# Edits to a nanobody directed at clostridial HPr

An isoleucine on a helix of HPr, a phosphocarrier protein from Clostridia, marked the site considered here: in the starting model, both CDR1 and CDR2 of a 126-residue nanobody lay against it. Nothing was measured experimentally, and all structures and binding outcomes were computed predictions.

Target sequence: MIHMVSEKILVGSALGIHLRPAGAMCDTAVKFDSHITFTFKNKVVNAKSVISILASGVGCGDEITLIAEGPDEEEALKAVSESFRKALQD

Starting nanobody sequence: QVQLQESGGGLVQAGGSLRLSCAASGSNFSKQEAGWYRQAPGKEREFVAGILSSGEAHYADSVKGRFTISRDNAKNTVYLQMNSLKPEDTAVYYCAVTEPRYGRYGSGSRYLRWYWGQGTQVTVSS

In silico complex, binder last:
């Protein structure tokens, strides 16, 4: 049985994933033991690396799939998604 | 405690080049990601270029092909070579280091820690 959870997130911010939302995602993600990534086009991006998030190329109107796998995967996905969505609203 | 010192800024004509340096002290530099960010008056600080602890380099679309980031772990230094400069590159440039968590169930810090330099002014005249 494969244990992982995922959620699709629309990036509605005019600046895409800029410094504030990237920092929020990473700061929240590093608190959890689960492996946390997101996918965008053909890339898998480490959500615990702020440079990788910033370099992802995700812009306004793009959709990412946030993924958590590990012992705290459900809590991690919820927390990271909430923090990231809030930061996208500025 | 971690301290970052930028150098290499200045005034240059459009089309010209500058090389920024950022020396880190008191840090575990080889395990850190390093990057350059810039802030023009009235704007938010934005990502310019970053380099992973592996040496893999990444760039904002606006600077791809013109800027090159590199690191020298023996000297605890990150560099930004800026070529074909444009007036819109005018900003205060900040270096920053952060510690990522790599791999599955990594052992790195559970807190995102930013260490920032004081900034160096880059002014590109037309």
């Amino acid at each position: 049985m494969i244990h992982m959870v995922s959620e699709k997130i629309l990036v509605g911010s005019a600046l895409g994933i800029h410094l504030r939302p990237a920092g929020a995602m990473c700061d929240t993600a590093v608190k959890f033991d689960s492996h946390i990534t997101f996918t965008f086009k053909n890339k898998v991006v480490n959500a615990k690396s702020v440079i990788s998030i910033l370099a992802s190329g995700v812009g306004c109107g793009d959709e990412i799939t946030l993924i958590a796998e590990g012992p705290d995967e459900e809590e991690a996905l919820k927390a990271v998604s909430e923090s990231f969505r809030k930061a996208l609203q500025d | 405690q971690v301290q970052l010192q930028e150098s290499g800024g200045g005034l240059v004509q459009a089309g010209g080049s500058l090389r920024l340096s950022c020396a880190a002290s008191g840090s575990n530099f080889s395990k850190q990601e390093a990057g350059w960010y810039r802030q023009a008056p009235g704007k938010e600080r934005e990502f310019v270029a970053g380099i992973l602890s592996s040496g893999e380099a990444h760039y904002a679309d606006s600077v791809k092909g013109r800027f090159t980031i590199s690191r020298d772990n023996a000297k605890n230094t990150v560099y930004l070579q800026m070529n074909s400069l444009k007036p819109e590159d005018t900003a205060v440039y900040y270096c920053a280091v952060t510690e990522p968590r790599y791999g599955r169930y990594g052992s790195g810090s559970r807190y995102l820690r930013w260490y920032w330099g004081q900034g160096t002014q880059v002014t590109v005249s037309s």

Residues were numbered sequentially along each chain rather than by an antibody scheme. The isoleucine was target Ile51, which formed a nonpolar surface with target Leu19, Val50 and Leu54, while CDR3 of the binder reached across to target Asp27, Val30 and Asp33. A script made each mutant from the best design so far, called the template.

(1) For p.Gly35Asp/p.Gly50Met, predicted binding deteriorated sharply versus the template. Both binder glycines, in CDR1 and CDR2 respectively, had grazed target Ile51, and the mutant could not be placed reliably on the target. The glycines probably left room for the isoleucine, which a carboxylate or a long methionine would crowd, although the edits were not tested separately.

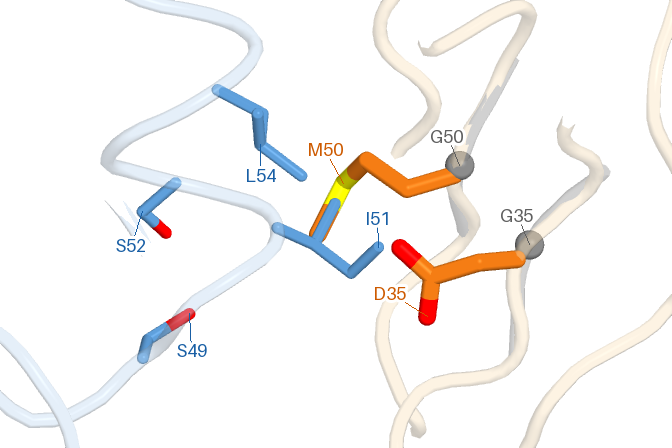
The p.Gly35Asp/p.Gly50Met mutant laid onto the template pose, with old side chains in gray, new ones in orange and target Ser49, Ile51, Ser52 and Leu54 in blue. In every panel, a dashed line is a polar contact in that particular model; the text follows the consensus of the predictions, so the two can differ.

(2) The predicted outcome of p.Glu33Asp/p.Tyr105Ile was a loss of binding strength. Binder Glu33 in CDR1 had lain against target Ser49 and Ile51, hydrogen bonding to the serine and to the isoleucine backbone. Aspartate, one methylene shorter, scarcely reached either. In CDR3, Tyr105 had rested on target Ser34, Gly70 and Pro71, whereas isoleucine found no lasting partner. The pose shifted, and either edit could have been responsible.

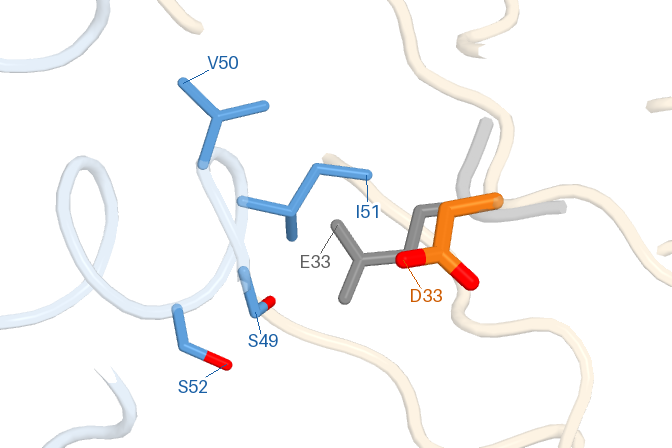
The p.Glu33Asp edit beside target Ser49, Val50, Ile51 and Ser52.

(3) Mutant p.Gly50Ser/p.Ile51Tyr was predicted to be strongly affinity-lowering. Binder Gly50 and Ile51, neighbours in CDR2, had each made only glancing contact with the target's own Ile51. With both enlarged, no dependable complex emerged, suggesting that this strand had little space for added bulk.

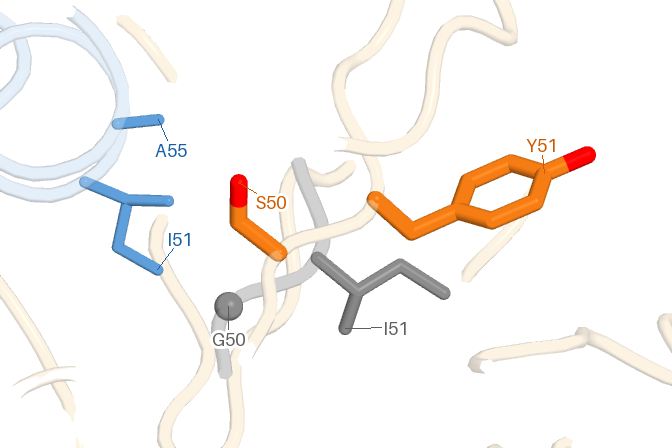
The p.Gly50Ser/p.Ile51Tyr edits with target Ile51 and Ala55.

(4) With p.Pro100His included, the binder was predicted to outbind the template. Pro100 in CDR3 had sat against target Ser49. Histidine instead met target Val30 and hydrogen bonded to the backbone of target Lys48. The pose shifted, bringing binder Phe47, Arg110 and Leu112 against target Ile51, Asp33 and Val30, respectively, while binder Arg101 left that valine. The gain may have come from the new contacts or from freeing the loop of proline's constraint. This mutant became the template.

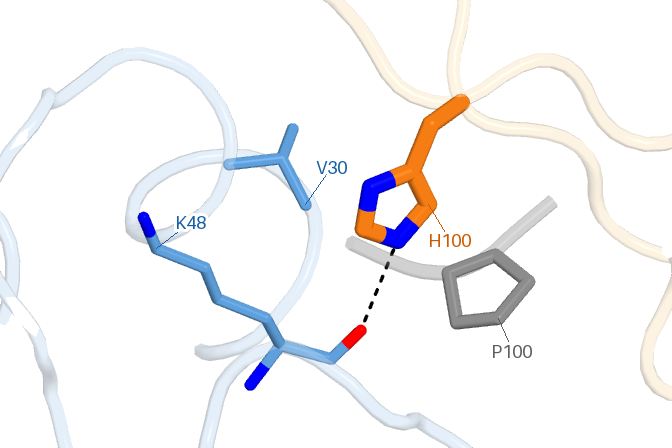
The p.Pro100His edit near target Val30 and Lys48, with the old binder laid onto the new pose.

(5) Following p.Thr98Met/p.Trp114Ile, the modelled complex showed severely impaired binding. Binder Trp114 in CDR3 had covered target Leu19 and Val50 and hydrogen bonded to target Asp27, but isoleucine merely brushed Leu19. Binder Met98 kept the threonine's contact with target Val50 and extended to target Ile51. Binder Arg45 also left target Leu19, and binder His100 lost its hydrogen bond. Removal of the broad indole was a plausible cause, though crowding by methionine could not be excluded.

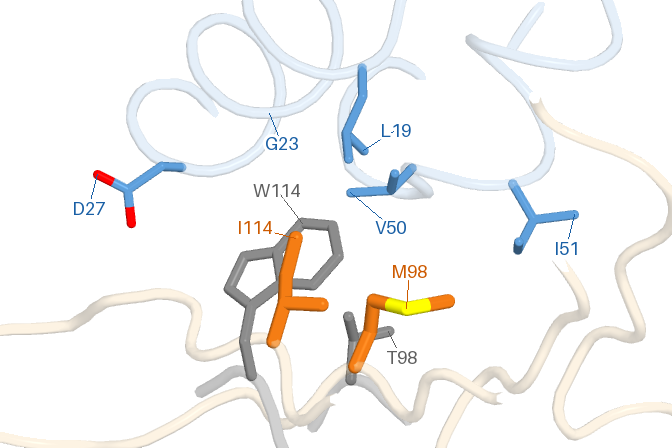
The p.Thr98Met/p.Trp114Ile edits with target Leu19, Gly23, Asp27, Val50 and Ile51.

(6) For p.Ile51Leu/p.Arg110Ser, computed binding deteriorated versus the template. Binder Arg110 in CDR3 had formed a salt bridge with target Asp33 and a hydrogen bond to the backbone of target Phe32. The short, neutral serine only skimmed target Val30 and Lys31. Binder position 51 stayed marginal to the interface, so loss of the arginine seemed the likelier explanation.

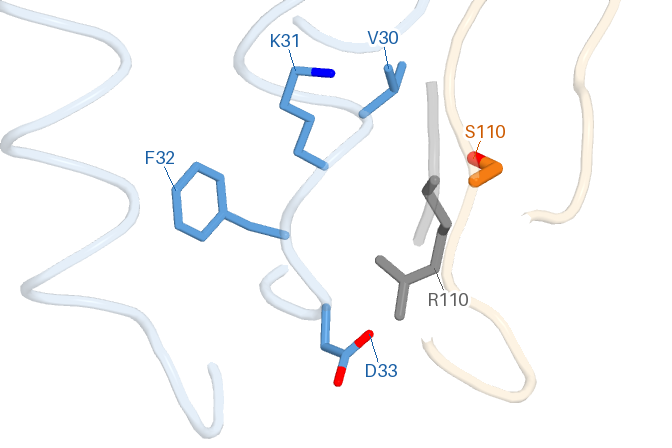
The p.Arg110Ser edit beside target Val30, Lys31, Phe32 and Asp33.

(7) The predicted outcome of p.Leu112Ile was no real change in binding. Binder Leu112 in CDR3 had lain on target Cys26 and Val30. Isoleucine kept both contacts, also met target Asp27 and bonded to it through the binder backbone, while binder Trp114 lost its own hydrogen bond to that aspartate. The helix surface apparently accepted either aliphatic isomer, and the template kept leucine.

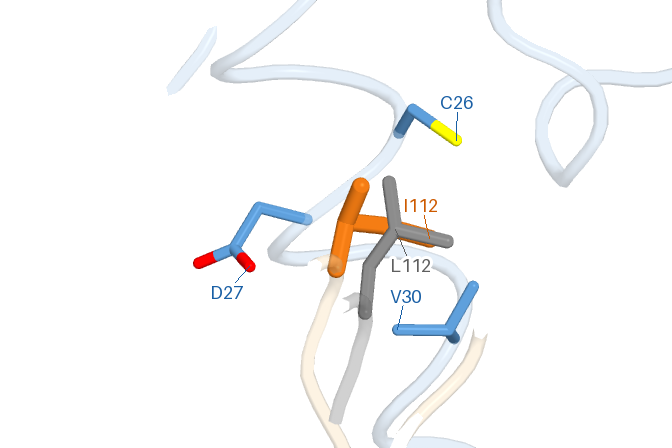
The p.Leu112Ile edit with target Cys26, Asp27 and Val30.

(8) Mutant p.Arg110Asp/p.Trp114Lys was computed to be strongly affinity-lowering. No reliable pose was obtained. One edit placed a negative charge where binder Arg110 had paired with target Asp33, and the other placed a positive charge where binder Trp114 had covered target Leu19 and Val50. Charge repulsion and the loss of nonpolar cover could both have contributed.

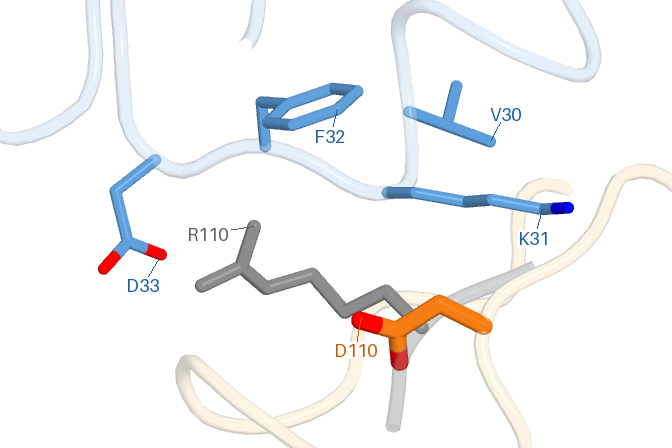
The p.Arg110Asp edit with target Val30, Lys31, Phe32 and Asp33.

(9) With p.Ala34Gly/p.Tyr111Phe included, the binder was expected to underperform the template. In CDR1, glycine gave up the alanine's faint contact with target Ile51. In CDR3, phenylalanine remained at the fringe of target Val30, as tyrosine had been, and also grazed target Lys31. Binder Trp114 lost its hydrogen bond to target Asp27, but other bonds formed, so the contacts did not clearly explain the decline.

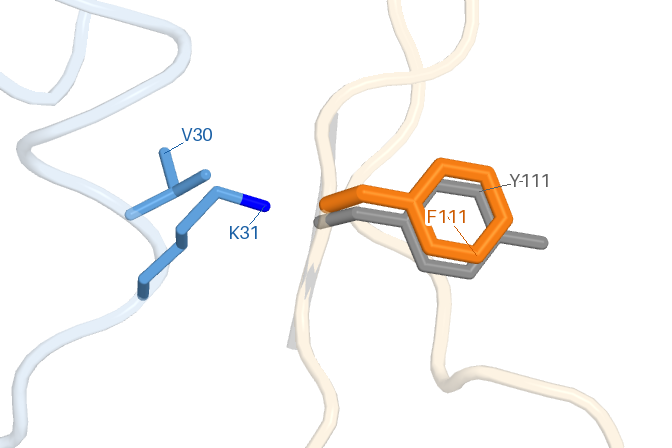
The p.Tyr111Phe edit near target Val30 and Lys31.

(10) Following p.Glu33Asp alone, the modelled complex showed impaired binding. As in mutant 2, the binder's aspartate lost the hydrogen bond to target Ser49 and hardly reached that serine or target Ile51. Binder Thr98 also parted from target Val50. Because the charge was preserved, this isolated edit pointed to the reach of glutamate as important.

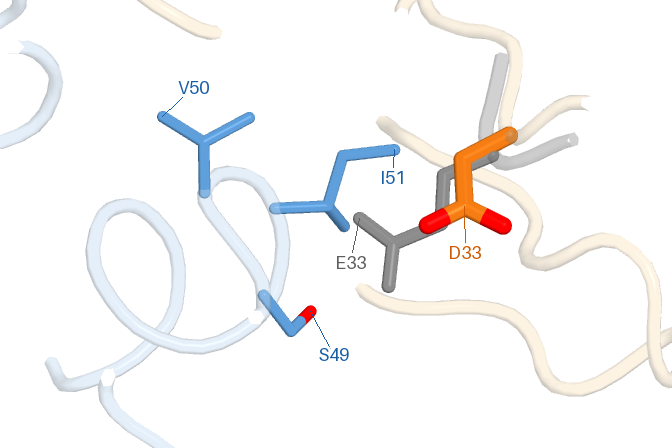
The p.Glu33Asp edit beside target Ser49, Val50 and Ile51.

(11) For p.Tyr111Ile/p.Leu112Gly, predicted binding fell far below that of the template. Binder Tyr111 had been peripheral, whereas Leu112 had rested on target Cys26 and Val30, and the mutant had no well-defined placement. Glycine presumably removed that nonpolar support and loosened CDR3, although the branched isoleucine beside it may also have disturbed the loop.

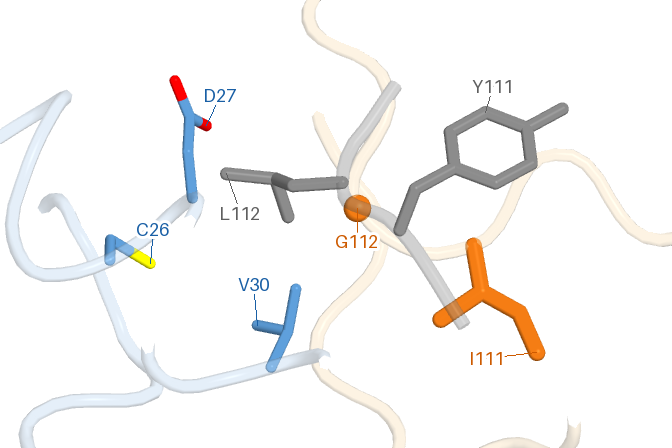
The p.Tyr111Ile/p.Leu112Gly mutant laid onto the template pose, with target Cys26, Asp27 and Val30.

(12) The predicted outcome of p.His58Lys/p.Arg113His was a gain in binding. Binder Lys58 in CDR2 lay against target Ile51 and Ala55, as histidine had, and binder position 113 in CDR3 had no persistent target contact before or after. Nearby, binder Arg110 moved onto target Val30, and the backbones of binder Arg110 and Leu112 gained hydrogen bonds to target Lys31 and Asp27, respectively. Other contacts were lost, including the bond from binder Trp114 to target Asp27. A better fit of the flexible lysine or a resettling of CDR3 was possible, but neither edit could be credited alone. Both were carried forward into the template.

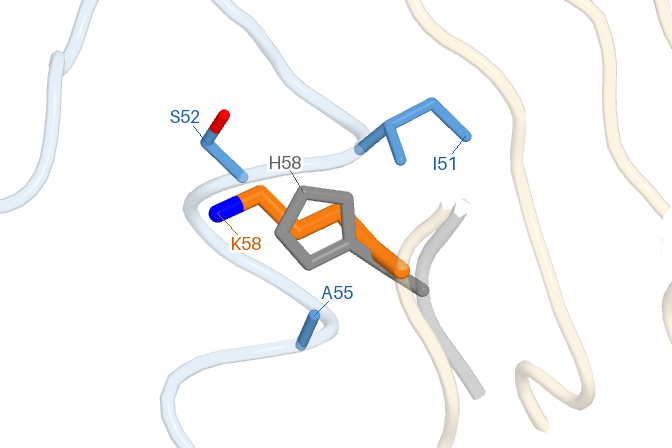
The p.His58Lys edit with target Ile51, Ser52 and Ala55.

(13) Mutant p.Tyr111Trp/p.Leu112Asp was predicted to lower affinity greatly. Binder Leu112 had contacted target Cys26, Asp27 and Val50, whereas aspartate held on to nothing. Binder Trp111, unlike the peripheral tyrosine, settled on target Gly23 and took over the backbone hydrogen bond to target Asp27. Binder His100 and Arg110 both lost their hold on target Val30. A carboxylate was probably ill suited to a largely nonpolar patch beside another acid.

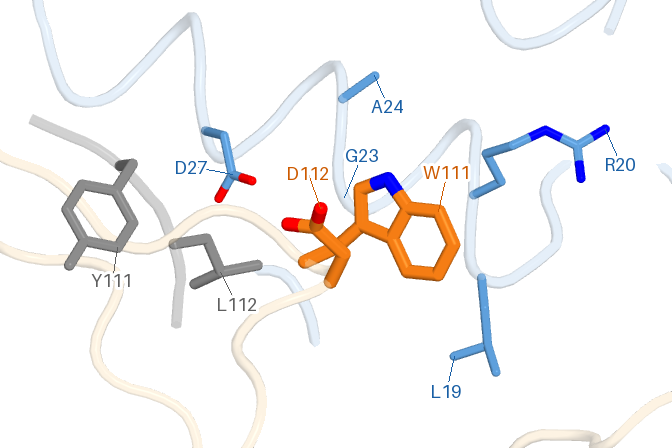
The p.Tyr111Trp/p.Leu112Asp edits near target Leu19, Arg20, Gly23, Ala24 and Asp27, with the old binder laid onto the new pose.

(14) With p.Glu33Tyr included, the binder was predicted to underperform the template by a wide margin. Binder Glu33 had hydrogen bonded to target Ser49 and to the backbone of target Val50 and Ile51, at the start of a helix, where free amide groups commonly welcome a carboxylate. Tyrosine gave no trustworthy pose, probably because a bulky neutral ring could not cap the helix in this way.

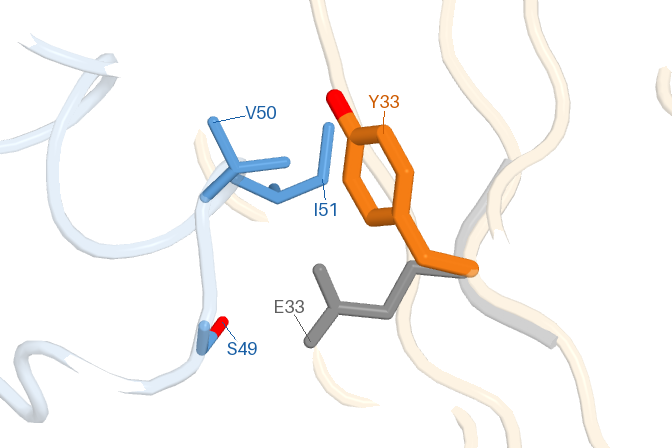
The p.Glu33Tyr mutant laid onto the template pose, with target Ser49, Val50 and Ile51.

(15) Following p.Glu33Tyr/p.Leu112Ile, computed binding was severely impaired. The binder could not be positioned with confidence, so the fate of its Leu112 contacts with target Cys26, Asp27 and Val50 was unknown. The isoleucine edit had been neutral on an earlier template and the tyrosine edit damaging by itself, which again implicated replacement of the helix-capping glutamate.

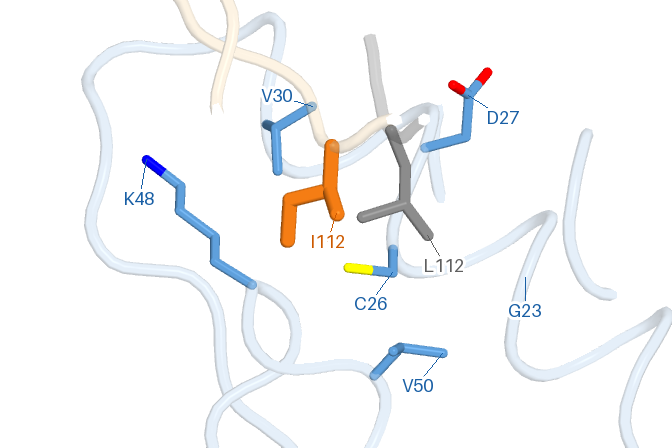
The p.Leu112Ile edit with target Gly23, Cys26, Asp27, Val30, Lys48 and Val50, the mutant being laid onto the template pose.

(16) For p.Glu33Gln/p.Leu52Phe, predicted binding deteriorated steeply versus the template. Binder Gln33 still touched target Ile51 but made none of the glutamate's hydrogen bonds. In CDR2, Phe52 lay on target Ile51 as leucine had. Binder Thr98, His100 and Leu112 also lost packing with target Val50, Lys48 and Asp27, respectively. This suggested that binder position 33 needed charge as well as length, though the larger phenylalanine may have shared the blame.

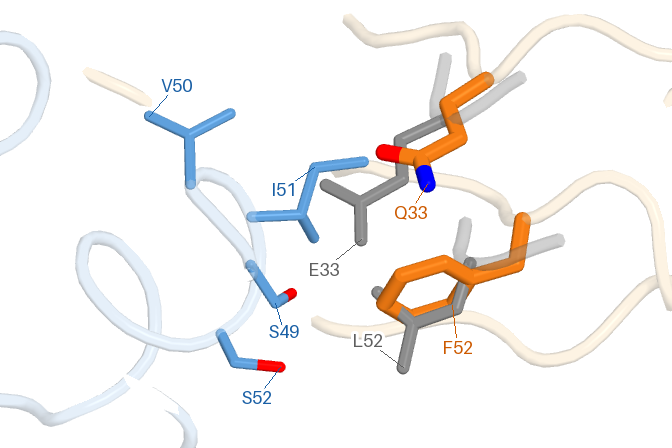
The p.Glu33Gln/p.Leu52Phe edits beside target Ser49, Val50, Ile51 and Ser52.

(17) The predicted outcome of p.Gly35His/p.Trp114Val was a large loss of binding. Binder His35 pressed on target Ile51, which glycine had only grazed, and binder Val114 kept the tryptophan's contact with target Leu19 but not Val50. The pose shifted, and binder Glu33 lost its bonds to target Ser49 and the Ile51 backbone. New salt bridges, from binder Asp61 to target Lys43 and binder Arg110 to target Asp27, did not compensate. Histidine may have pushed the helix away while valine covered too little of it.

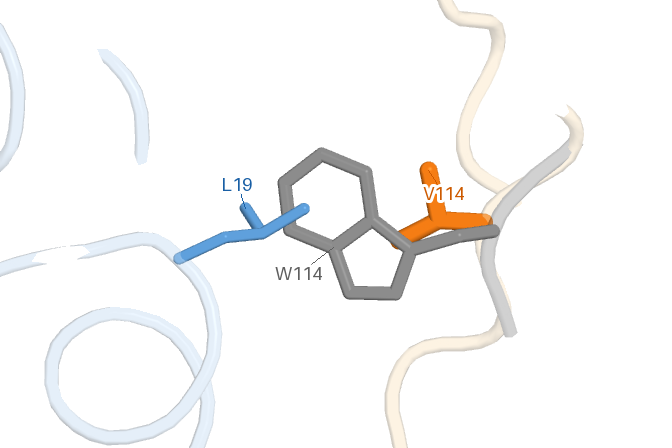
The p.Trp114Val edit near target Leu19, with the old binder laid onto the new pose.

(18) Mutant p.His100Ile was predicted to be affinity-preserving. Binder Ile100 retained the contact with target Val30 but lost both the packing and the hydrogen bond at target Lys48. That bond therefore appeared dispensable, and the gain in mutant 4 more probably reflected reaching the valine or removing proline. The template kept histidine.

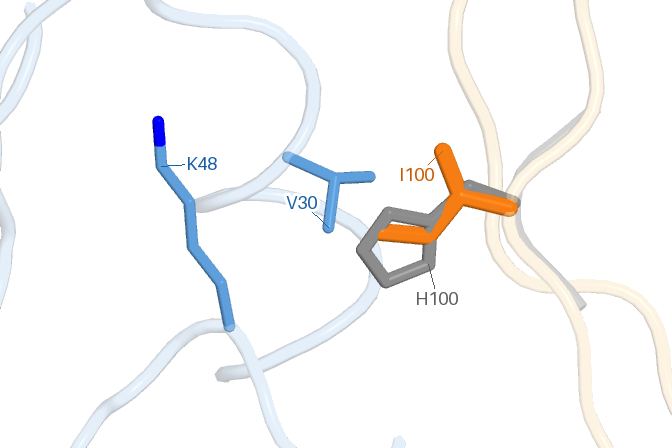
The p.His100Ile edit with target Val30 and Lys48.

The best design overall was mutant 12, which carried p.His58Lys/p.Pro100His/p.Arg113His relative to the start. It was predicted to bind far better than the starting nanobody, and its interface was modelled with confidence.

Final nanobody sequence: QVQLQESGGGLVQAGGSLRLSCAASGSNFSKQEAGWYRQAPGKEREFVAGILSSGEAKYADSVKGRFTISRDNAKNTVYLQMNSLKPEDTAVYYCAVTEHRYGRYGSGSRYLHWYWGQGTQVTVSS

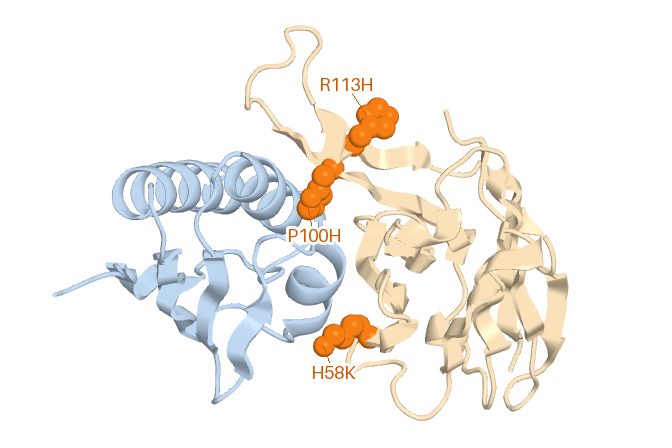
The whole final complex, with the target in pale blue, the binder in pale orange and the side chains changed by p.His58Lys/p.Pro100His/p.Arg113His as orange spheres.

Taken together, the predictions favored a binder that capped the helix at target Ser49 to Ile51 and enclosed the isoleucine without crowding it. Binder position 33 called for glutamate, as every mutant with aspartate, glutamine or tyrosine there fared worse. Binder Phe47, Leu52 and Lys58 surrounded target Ile51, the lysine having been favored only as tested together with binder His113. Binder positions 35 and 50 seemed best left as glycine, although they were enlarged only in paired edits.

In CDR3, the predictions favored histidine or isoleucine over proline at position 100 against target Val30, arginine at 110 opposite target Asp33, leucine or isoleucine at 112 over target Cys26, and tryptophan at 114 across target Leu19 and Val50. Binder framework residues Tyr37, Arg45 and Trp116 also covered target Leu19 but were never varied. The changes to avoid, inferred largely from paired edits, were added bulk at the two glycines, loss of the charge at binder position 33 or 110, and small or charged side chains at binder position 112 or 114.